# Mutations in a minibinder against a bacterial DUF4926 domain-containing protein

Target sequence: METAQIDTLISVIGRYCLLKRPVRDRDGVNHFNEKPKVLREVINLDRRMFLVEFSDGSTTFLFPDEVSIE

Starting binder sequence: SRALAERVADRLKREVERLESAGEFTPSALKSAFDRAEEAILRALGEEAGGEPSPEEREFVRDFIYDVQRILAGNPVVTPALVLRYIRRVARRN

Co-folded model of the target and the binder:
């Protein structure tokens, strides 16, 4: 059920995530072996994403299957 | 690969143009169109290989579509022209 999945996502705000594989940010820069922090969740094009912040202060959107929440 | 990136881009462009000319350009319709485009591309790749697409091909197609959506998520207003522009931008990165 969508509600249960949404509740699970909300619980991860402020936590760190581990990238399952290299991901490109919005500028095309690859990130790997990083633990970005989840700033918030968004729904875009009916898809759930996490807004995350890398240690250099840059941000991007990641999909749930691209990360493992710690 | 460059050839696969162009195939994905062309298919996504056709879906966006179809939604626009049908007057059905909404976030939900766009998501459904991208999901169907992914399925169609993977089916075609499997047929060409006489089986299933490789894991690398599956990952590339998904990553392409994710990259388009990732860029779109940073924009407050999503229009057909914007989506088409970002499809091309992602295609050029590969």
């Amino acid at each position: 059920m969508e509600t249960a999945q949404i509740d699970t996502l909300i619980s991860v705000i402020g936590r760190y995530c581990l990238l399952k594989r290299p991901v490109r940010d919005r500028d095309g820069v690859n990130h790997f072996n990083e633990k970005p922090k989840v700033l918030r969740e968004v729904i875009n094009l009916d898809r759930r994403m996490f807004l995350v912040e890398f240690s250099d202060g840059s941000t991007t959107f990641l999909f749930p299957d691209e990360v493992s929440i710690e | 690969s460059r050839a696969l990136a162009e195939r994905v881009a062309d298919r996504l462009k056709r879906e966006v143009e179809r939604l626009e000319s049908a007057g059905e350009f909404t976030p939900s319709a766009l998501k459904s169109a991208f999901d169907r485009a992914e399925e169609a591309i993977l089916r075609a790749l499997g047929e060409e290989a006489g089986g299933e697409p490789s894991p690398e091909e599956r990952e590339f197609v998904r990553d392409f579509i994710y990259d388009v959506q990732r860029i779109l998520a940073g924009n407050p207003v999503v229009t057909p022209a914007l989506v088409l522009r970002y499809i091309r931008r992602v295609a050029r990165r590969n």

All structures here were predicted, and the binding outcomes were computed from their interfaces rather than measured.

## Helix 3 and the surrounding contacts

Candidate 1 carried Y66L, and predicted affinity decreased relative to the starting binder, the initial template. In binder helix 3, Y66 had hydrogen-bonded to target R47 and D65 and packed against target F63 and E66. Leucine has neither the ring nor the hydroxyl, which may explain why no reliable complex emerged.

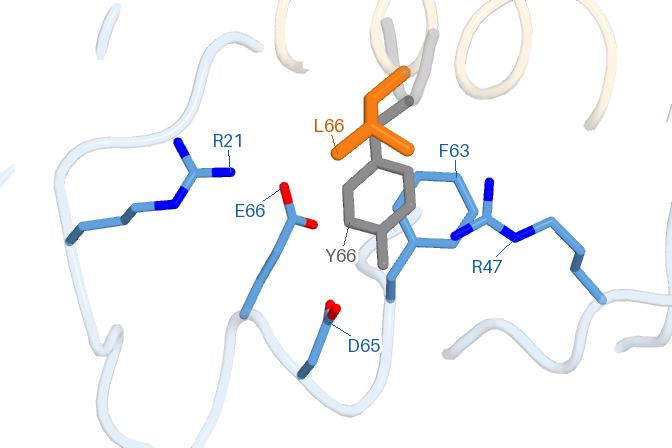
Y66L beside target R47, F63, D65 and E66, with the old side chain gray, the new one orange and target residues blue. Each close-up shows one of several predicted models, with close polar atoms joined by dashes; the text follows the consensus of the predictions, so the two can differ.

With D63S and R93Y, computed binding went up, making candidate 2 the template. Serine gave up a salt bridge to target R21 but removed a negative charge near target E66. In the binder's tail, tyrosine traded a hydrogen bond to the target R26 backbone for packing on target R24 and G28. Either reduced repulsion or the new ring contact could have been responsible.

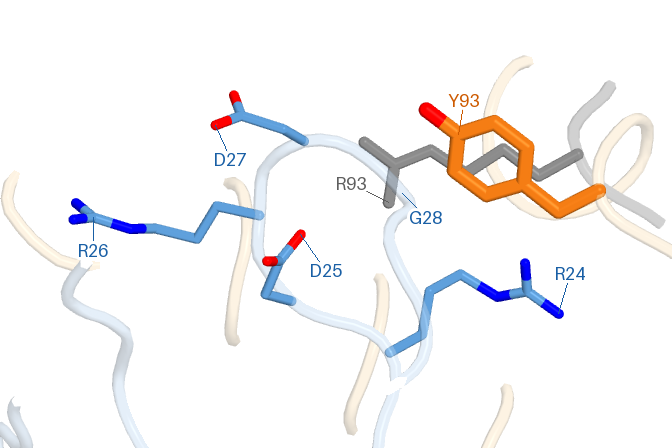
R93Y near target R24, R26 and G28.

Candidate 3 combined P27L, K31F, L72E and N94A and was less likely to bind, by the model. Binder P27 and L72 had rested on target L45, and binder K31 on target D46 and R47, while binder N94 only grazed target R24. The new complex was too uncertain to interpret, although a charge beside a hydrophobic leucine is a plausible liability.

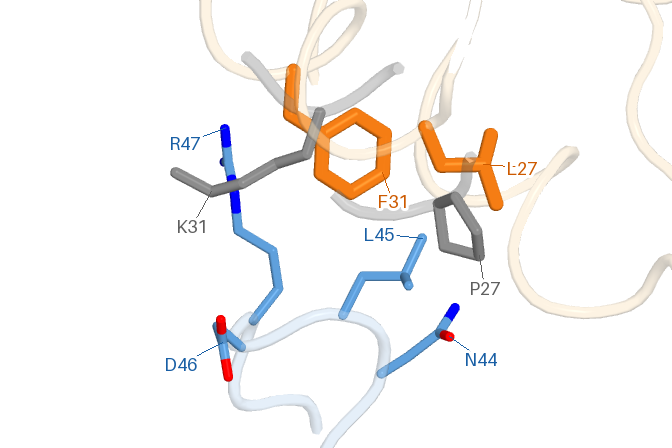
K31F and P27L near target L45, D46 and R47.

R70D and Y93G, in candidate 4, were expected to hurt greatly. From helix 3, binder R70 had hydrogen-bonded to the backbone of target R24 and F61 and formed a salt bridge with target E66. Aspartate is short and oppositely charged, and glycine removed the tail's ring. No dependable binding mode was found.

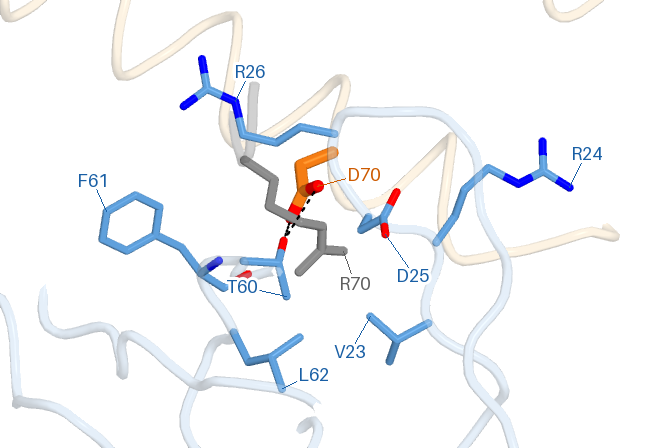
R70D near target R24, D25, R26 and F61.

Candidate 5 introduced N75H and L84A, and predicted affinity increased, so it became the template. Neither the loop position 75 nor position 84 in binder helix 4 touched the target consistently, before or after. The contacts did not explain the gain.

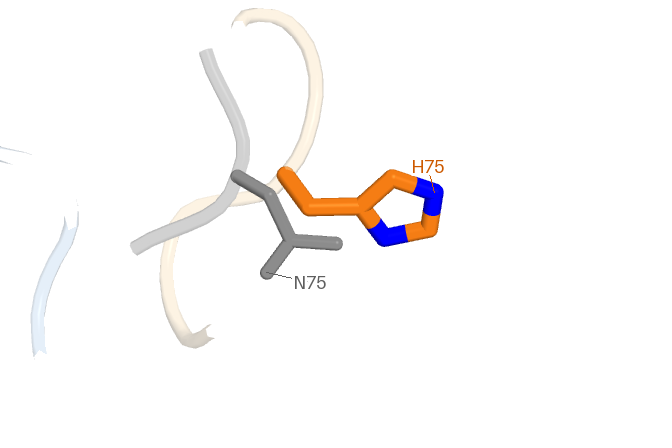
N75H, with no target residue close enough to be drawn.

## Helix 3 against target R47, F61 and F63

Q69I alone sent computed binding sharply up, and candidate 6 became the template. The helix 3 glutamine had hydrogen-bonded to and packed on target R47. Isoleucine kept the packing and added target F63, suggesting that a compact hydrophobe suited the space between an aromatic ring and the arginine's aliphatic stem. The gain came despite lost contacts elsewhere with target R21, N44 and L45.

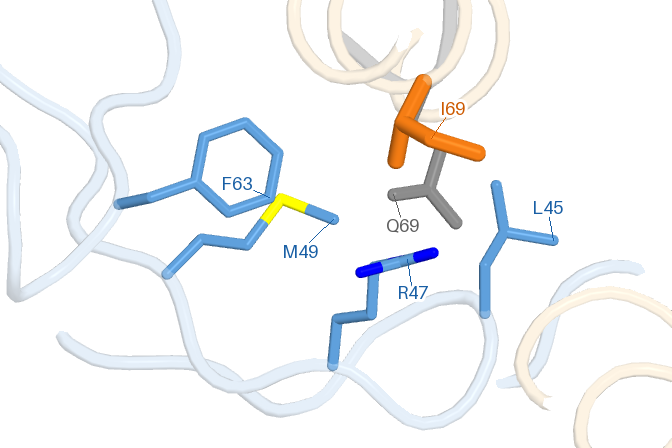
Q69I beside target R47 and F63.

For candidate 7, with I69Y and H75N, predicted affinity decreased. Tyrosine extended the packing to target L45 and M49, but the salt bridge from binder D35 to target R47 disappeared. Position 75 now bonded to target T3 through its own backbone with either side chain. The larger ring may have disturbed its neighbors, though it was not tested alone.

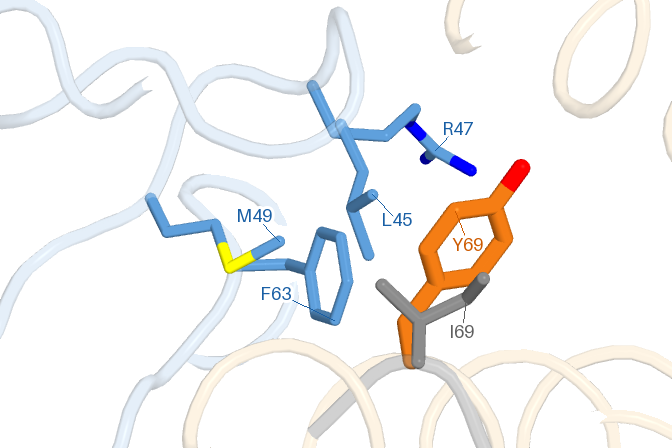
I69Y among target L45, R47, M49 and F63.

Candidate 8, carrying I65A and R70G, was far less likely to bind, by the model, and had no trustworthy docking arrangement. Binder I65 had only brushed target R47. Glycine, which also tends to loosen helices, removed the extensive polar bonding and packing of binder R70, making it the likelier cause.

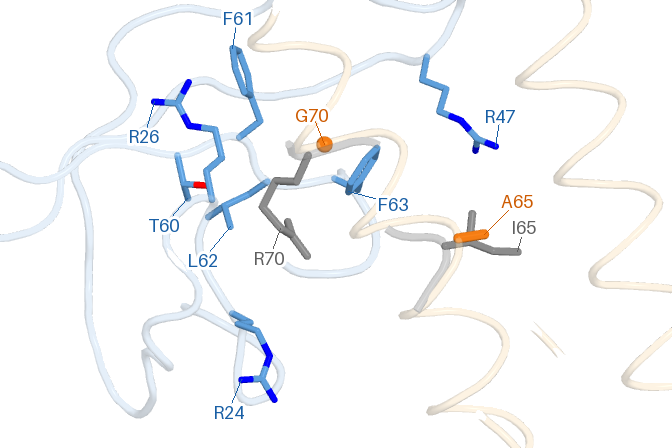
R70G and I65A near target R24, R47, F61 and F63, with the variant laid onto the earlier design's pose.

## The edges of the interface

L30Q and R62N together drove computed binding far down in candidate 9. In binder helix 2, L30 had packed on target M1, whereas glutamine merely skimmed target L45. In helix 3, asparagine exchanged the salt bridge with target D65 for a hydrogen bond to target R21, probably a poor substitute for a charge pair.

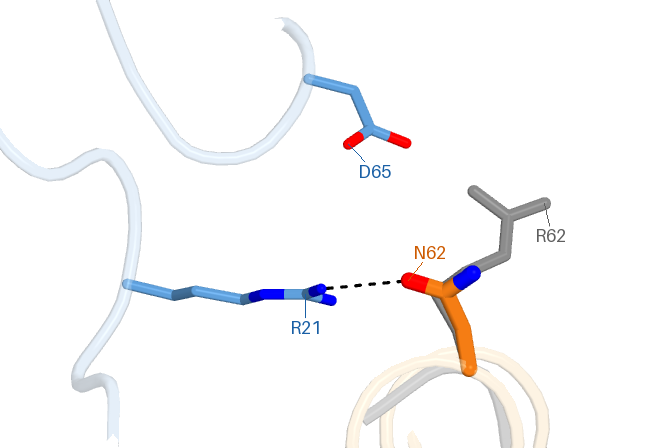
R62N near target R21 and D65.

Candidate 10 brought A5R, V8I, G74S and N94Q, which were expected to help and were carried into the template. The helix 1 positions stayed clear of the target, and binder Q94 only grazed target R24. At the end of helix 3, serine supplied a hydrogen bond to target R26 that glycine had not made. Binder E59 also regained its salt bridge with target R21, and binder D67 packed on target R24. No single mutation could be credited.

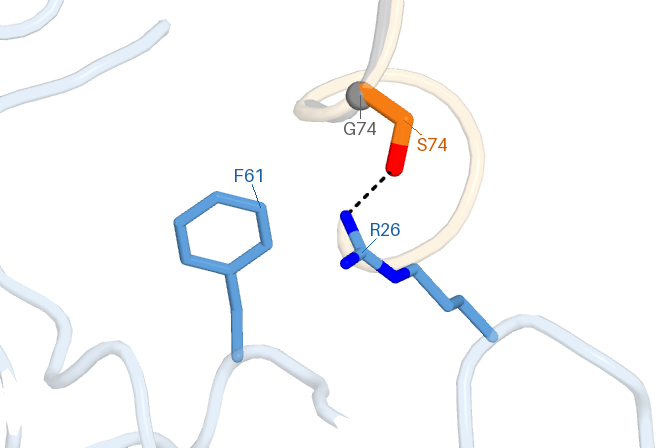
G74S beside target R26 and F61.

P27E, in candidate 11, left predicted affinity essentially unchanged and was not retained. Glutamate preserved proline's packing on target M1 and L45, reached target T3, and hydrogen-bonded to the backbone of target A4 and L45. Binder L30 lost its contact with target M1, perhaps offsetting these additions.

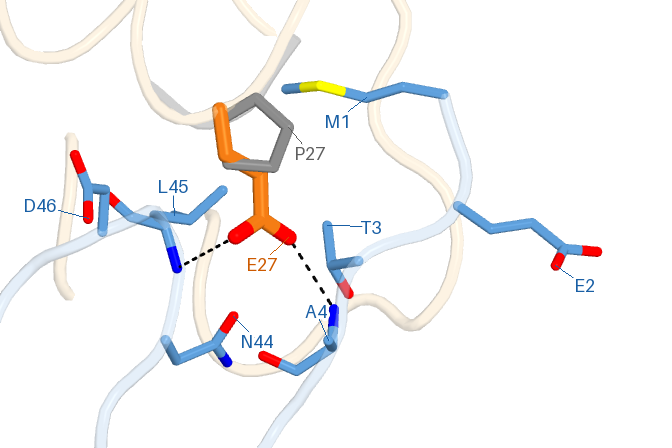
P27E near target M1, T3, A4 and L45.

## The central helix and its flanking residues

Candidate 12 paired R70I with L72H, and computed binding went down steeply, with no credible complex. Binder L72 had been only lightly in touch with target L45. Isoleucine could offer hydrophobic surface, but not the arginine's bonds to the target backbone or its charge opposite target E66.

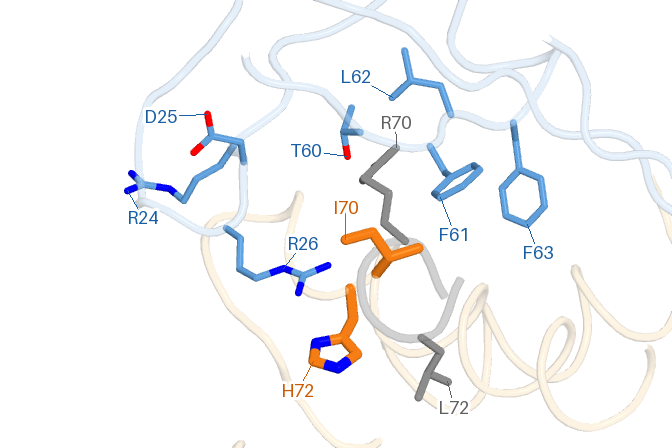
R70I and L72H, with target R24, D25, R26, F61 and F63.

With I69F and Y93R, candidate 13 was much less likely to bind, by the model. Phenylalanine packed on target L45 and R47 but lost target F63, while arginine kept target R24 and lost target G28. The hydrogen bond from binder S74 to target R26 also vanished. Both mutations may have contributed.

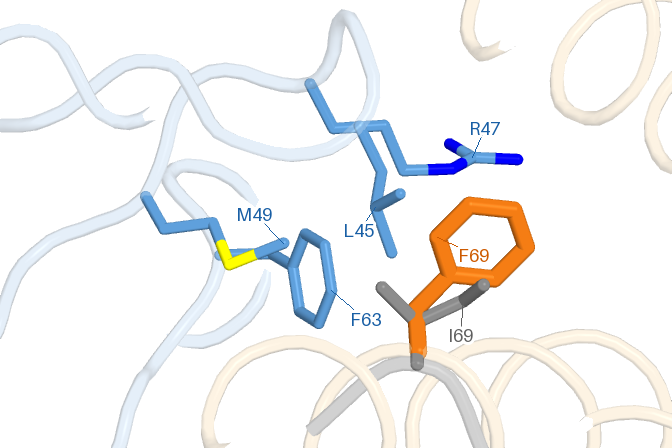
I69F near target L45, R47 and F63.

Candidate 14 contained L30Y and Y66F, and predicted affinity decreased greatly. Phenylalanine retained the packing on target F63, D65 and E66 but could not hydrogen-bond to target D65. The tyrosine at binder position 30 lay on target L45 instead of M1, and binder F25 and P27 lost that methionine too. The missing hydroxyl and the rearranged edge were both plausible causes.

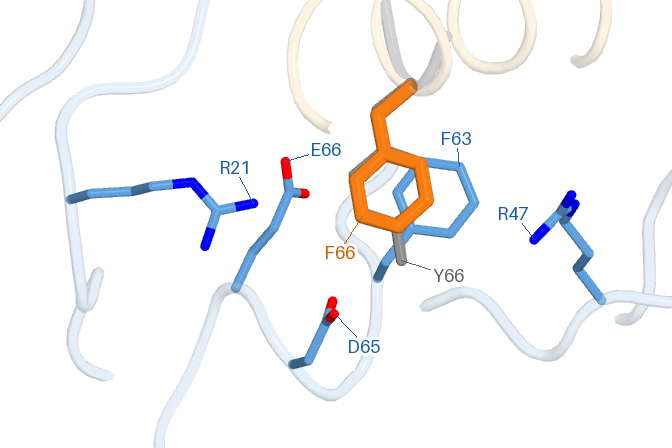
Y66F beside target F63, D65 and E66.

K31W and R62V were expected to hurt candidate 15 substantially. Tryptophan packed on target R47 and F63 and hydrogen-bonded to the target L45 backbone, but binder I69 lost its packing on target R47, possibly through crowding. Valine made no lasting contact, leaving target D65 without its salt bridge from the binder.

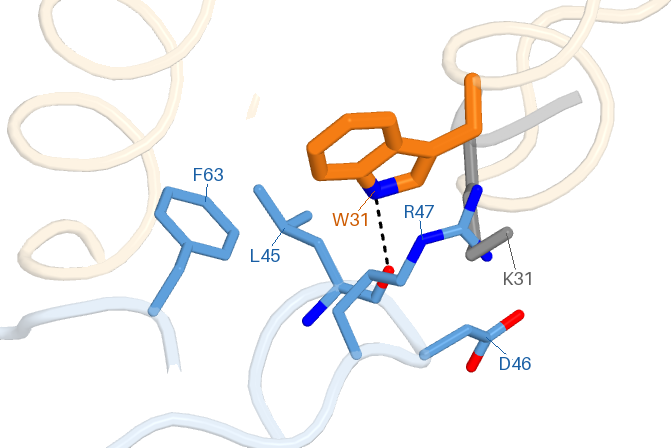
K31W among target L45, D46, R47 and F63.

In candidate 16, Y66F and Y93K brought computed binding far down. The pair removed the hydroxyl that bonded to target D65 and the ring that lay on target R24 and G28. Lysine might also have been repelled by that arginine, but the complex was too uncertain to show this.

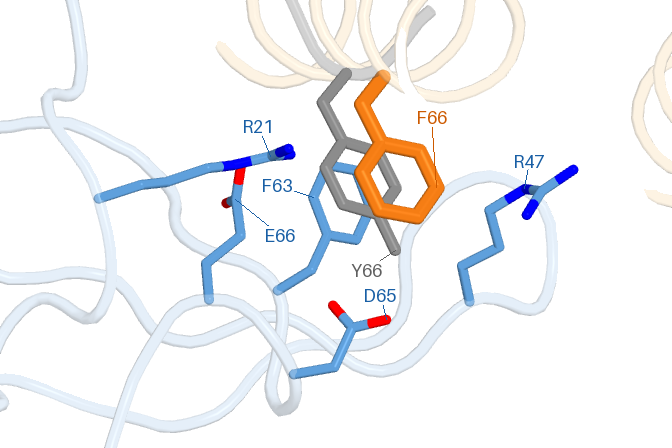
Y66F near target R47, F63, D65 and E66.

## Contacts around the target's N-terminus and R47

Candidate 17, with D35E and V78A, was about as likely to bind as the template, by the model, and was not adopted. Glutamate in binder helix 2 lost the salt bridge to target R47. Alanine in the loop lost packing on target T3 but kept both packing and a backbone-to-backbone hydrogen bond with target M1. New contacts from binder K31 and I69 may have compensated.

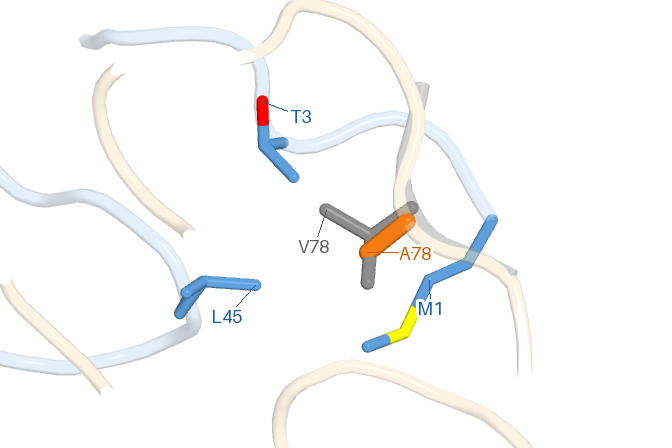
V78A near target M1 and T3.

I69Y, H75S, Y93R and Q94N made up candidate 18, whose predicted affinity decreased markedly. Tyrosine again spread onto target L45 and M49, and the binder D35 salt bridge again disappeared. Serine lost the contact with target T3, arginine swapped packing on target G28 for a bond to the target R26 backbone, and position 94 stayed marginal. The drop exceeded that of candidate 7, suggesting an added cost from the loop or tail mutations.

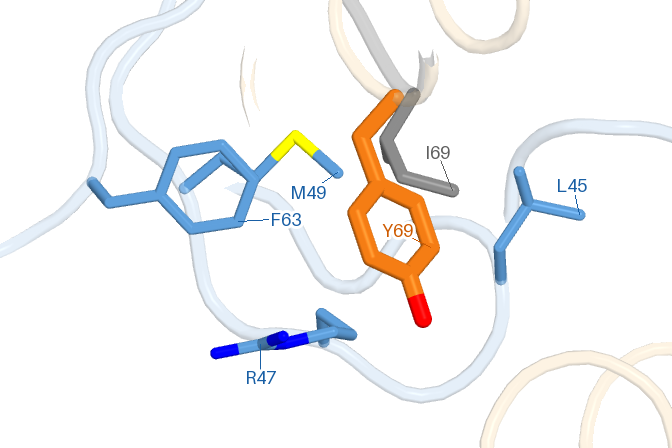
I69Y near target L45, R47, M49 and F63.

Candidate 19 combined P27E, E59A, Y66R and Y93E, which were expected to hurt severely and gave no reliable complex. P27E had been neutral alone, pointing toward the other mutations. These removed the salt bridge to target R21, the tyrosine against target F63 and D65, and the tyrosine against target R24 and G28.

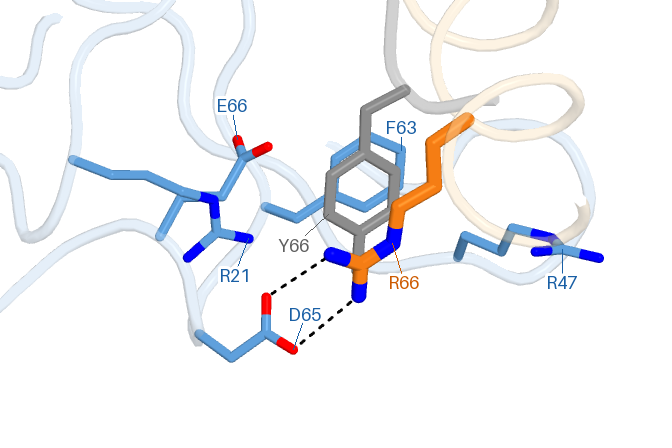
Y66R near target R21, R47, F63, D65 and E66.

## What the predictions favor

Candidate 10 was the best design overall, with a confidently modelled interface and far higher predicted affinity than the starting binder. It carried A5R, V8I, D63S, Q69I, G74S, N75H, L84A, R93Y and N94Q.

Final binder sequence: SRALRERIADRLKREVERLESAGEFTPSALKSAFDRAEEAILRALGEEAGGEPSPEEREFVRSFIYDVIRILASHPVVTPALVARYIRRVARYQ

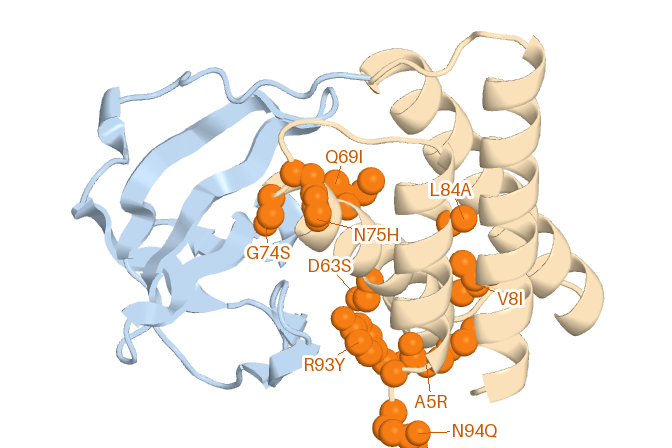
The whole final complex, with the target pale blue, the binder pale orange and side chains that differ from the start as orange spheres.

The predictions favored an interface carried by binder helix 3: tyrosine at 66 to pack on target F63 and bond to target D65, compact isoleucine at 69 against target R47 and F63, and arginine at 70 to reach the target backbone and E66. Only Y66L and Q69I were isolated among these positions, so the other preferences rested on combined mutations.

Around this core, the favored binder had arginine at 62 opposite target D65, an uncharged residue at 63, serine at 74 beside target R26, leucine at 30 on target M1, and tyrosine at 93 across target R24 and G28. Binder positions 27, 35 and 78 tolerated glutamate, glutamate and alanine, respectively.

The predictions argued against replacing binder R62, Y66, R70 or Y93, and against aromatic rings at binder positions 31 and 69. Extra contacts from bulky side chains came with losses elsewhere and lower computed binding, so a close fit that preserved the polar bonds appeared to suit this target best.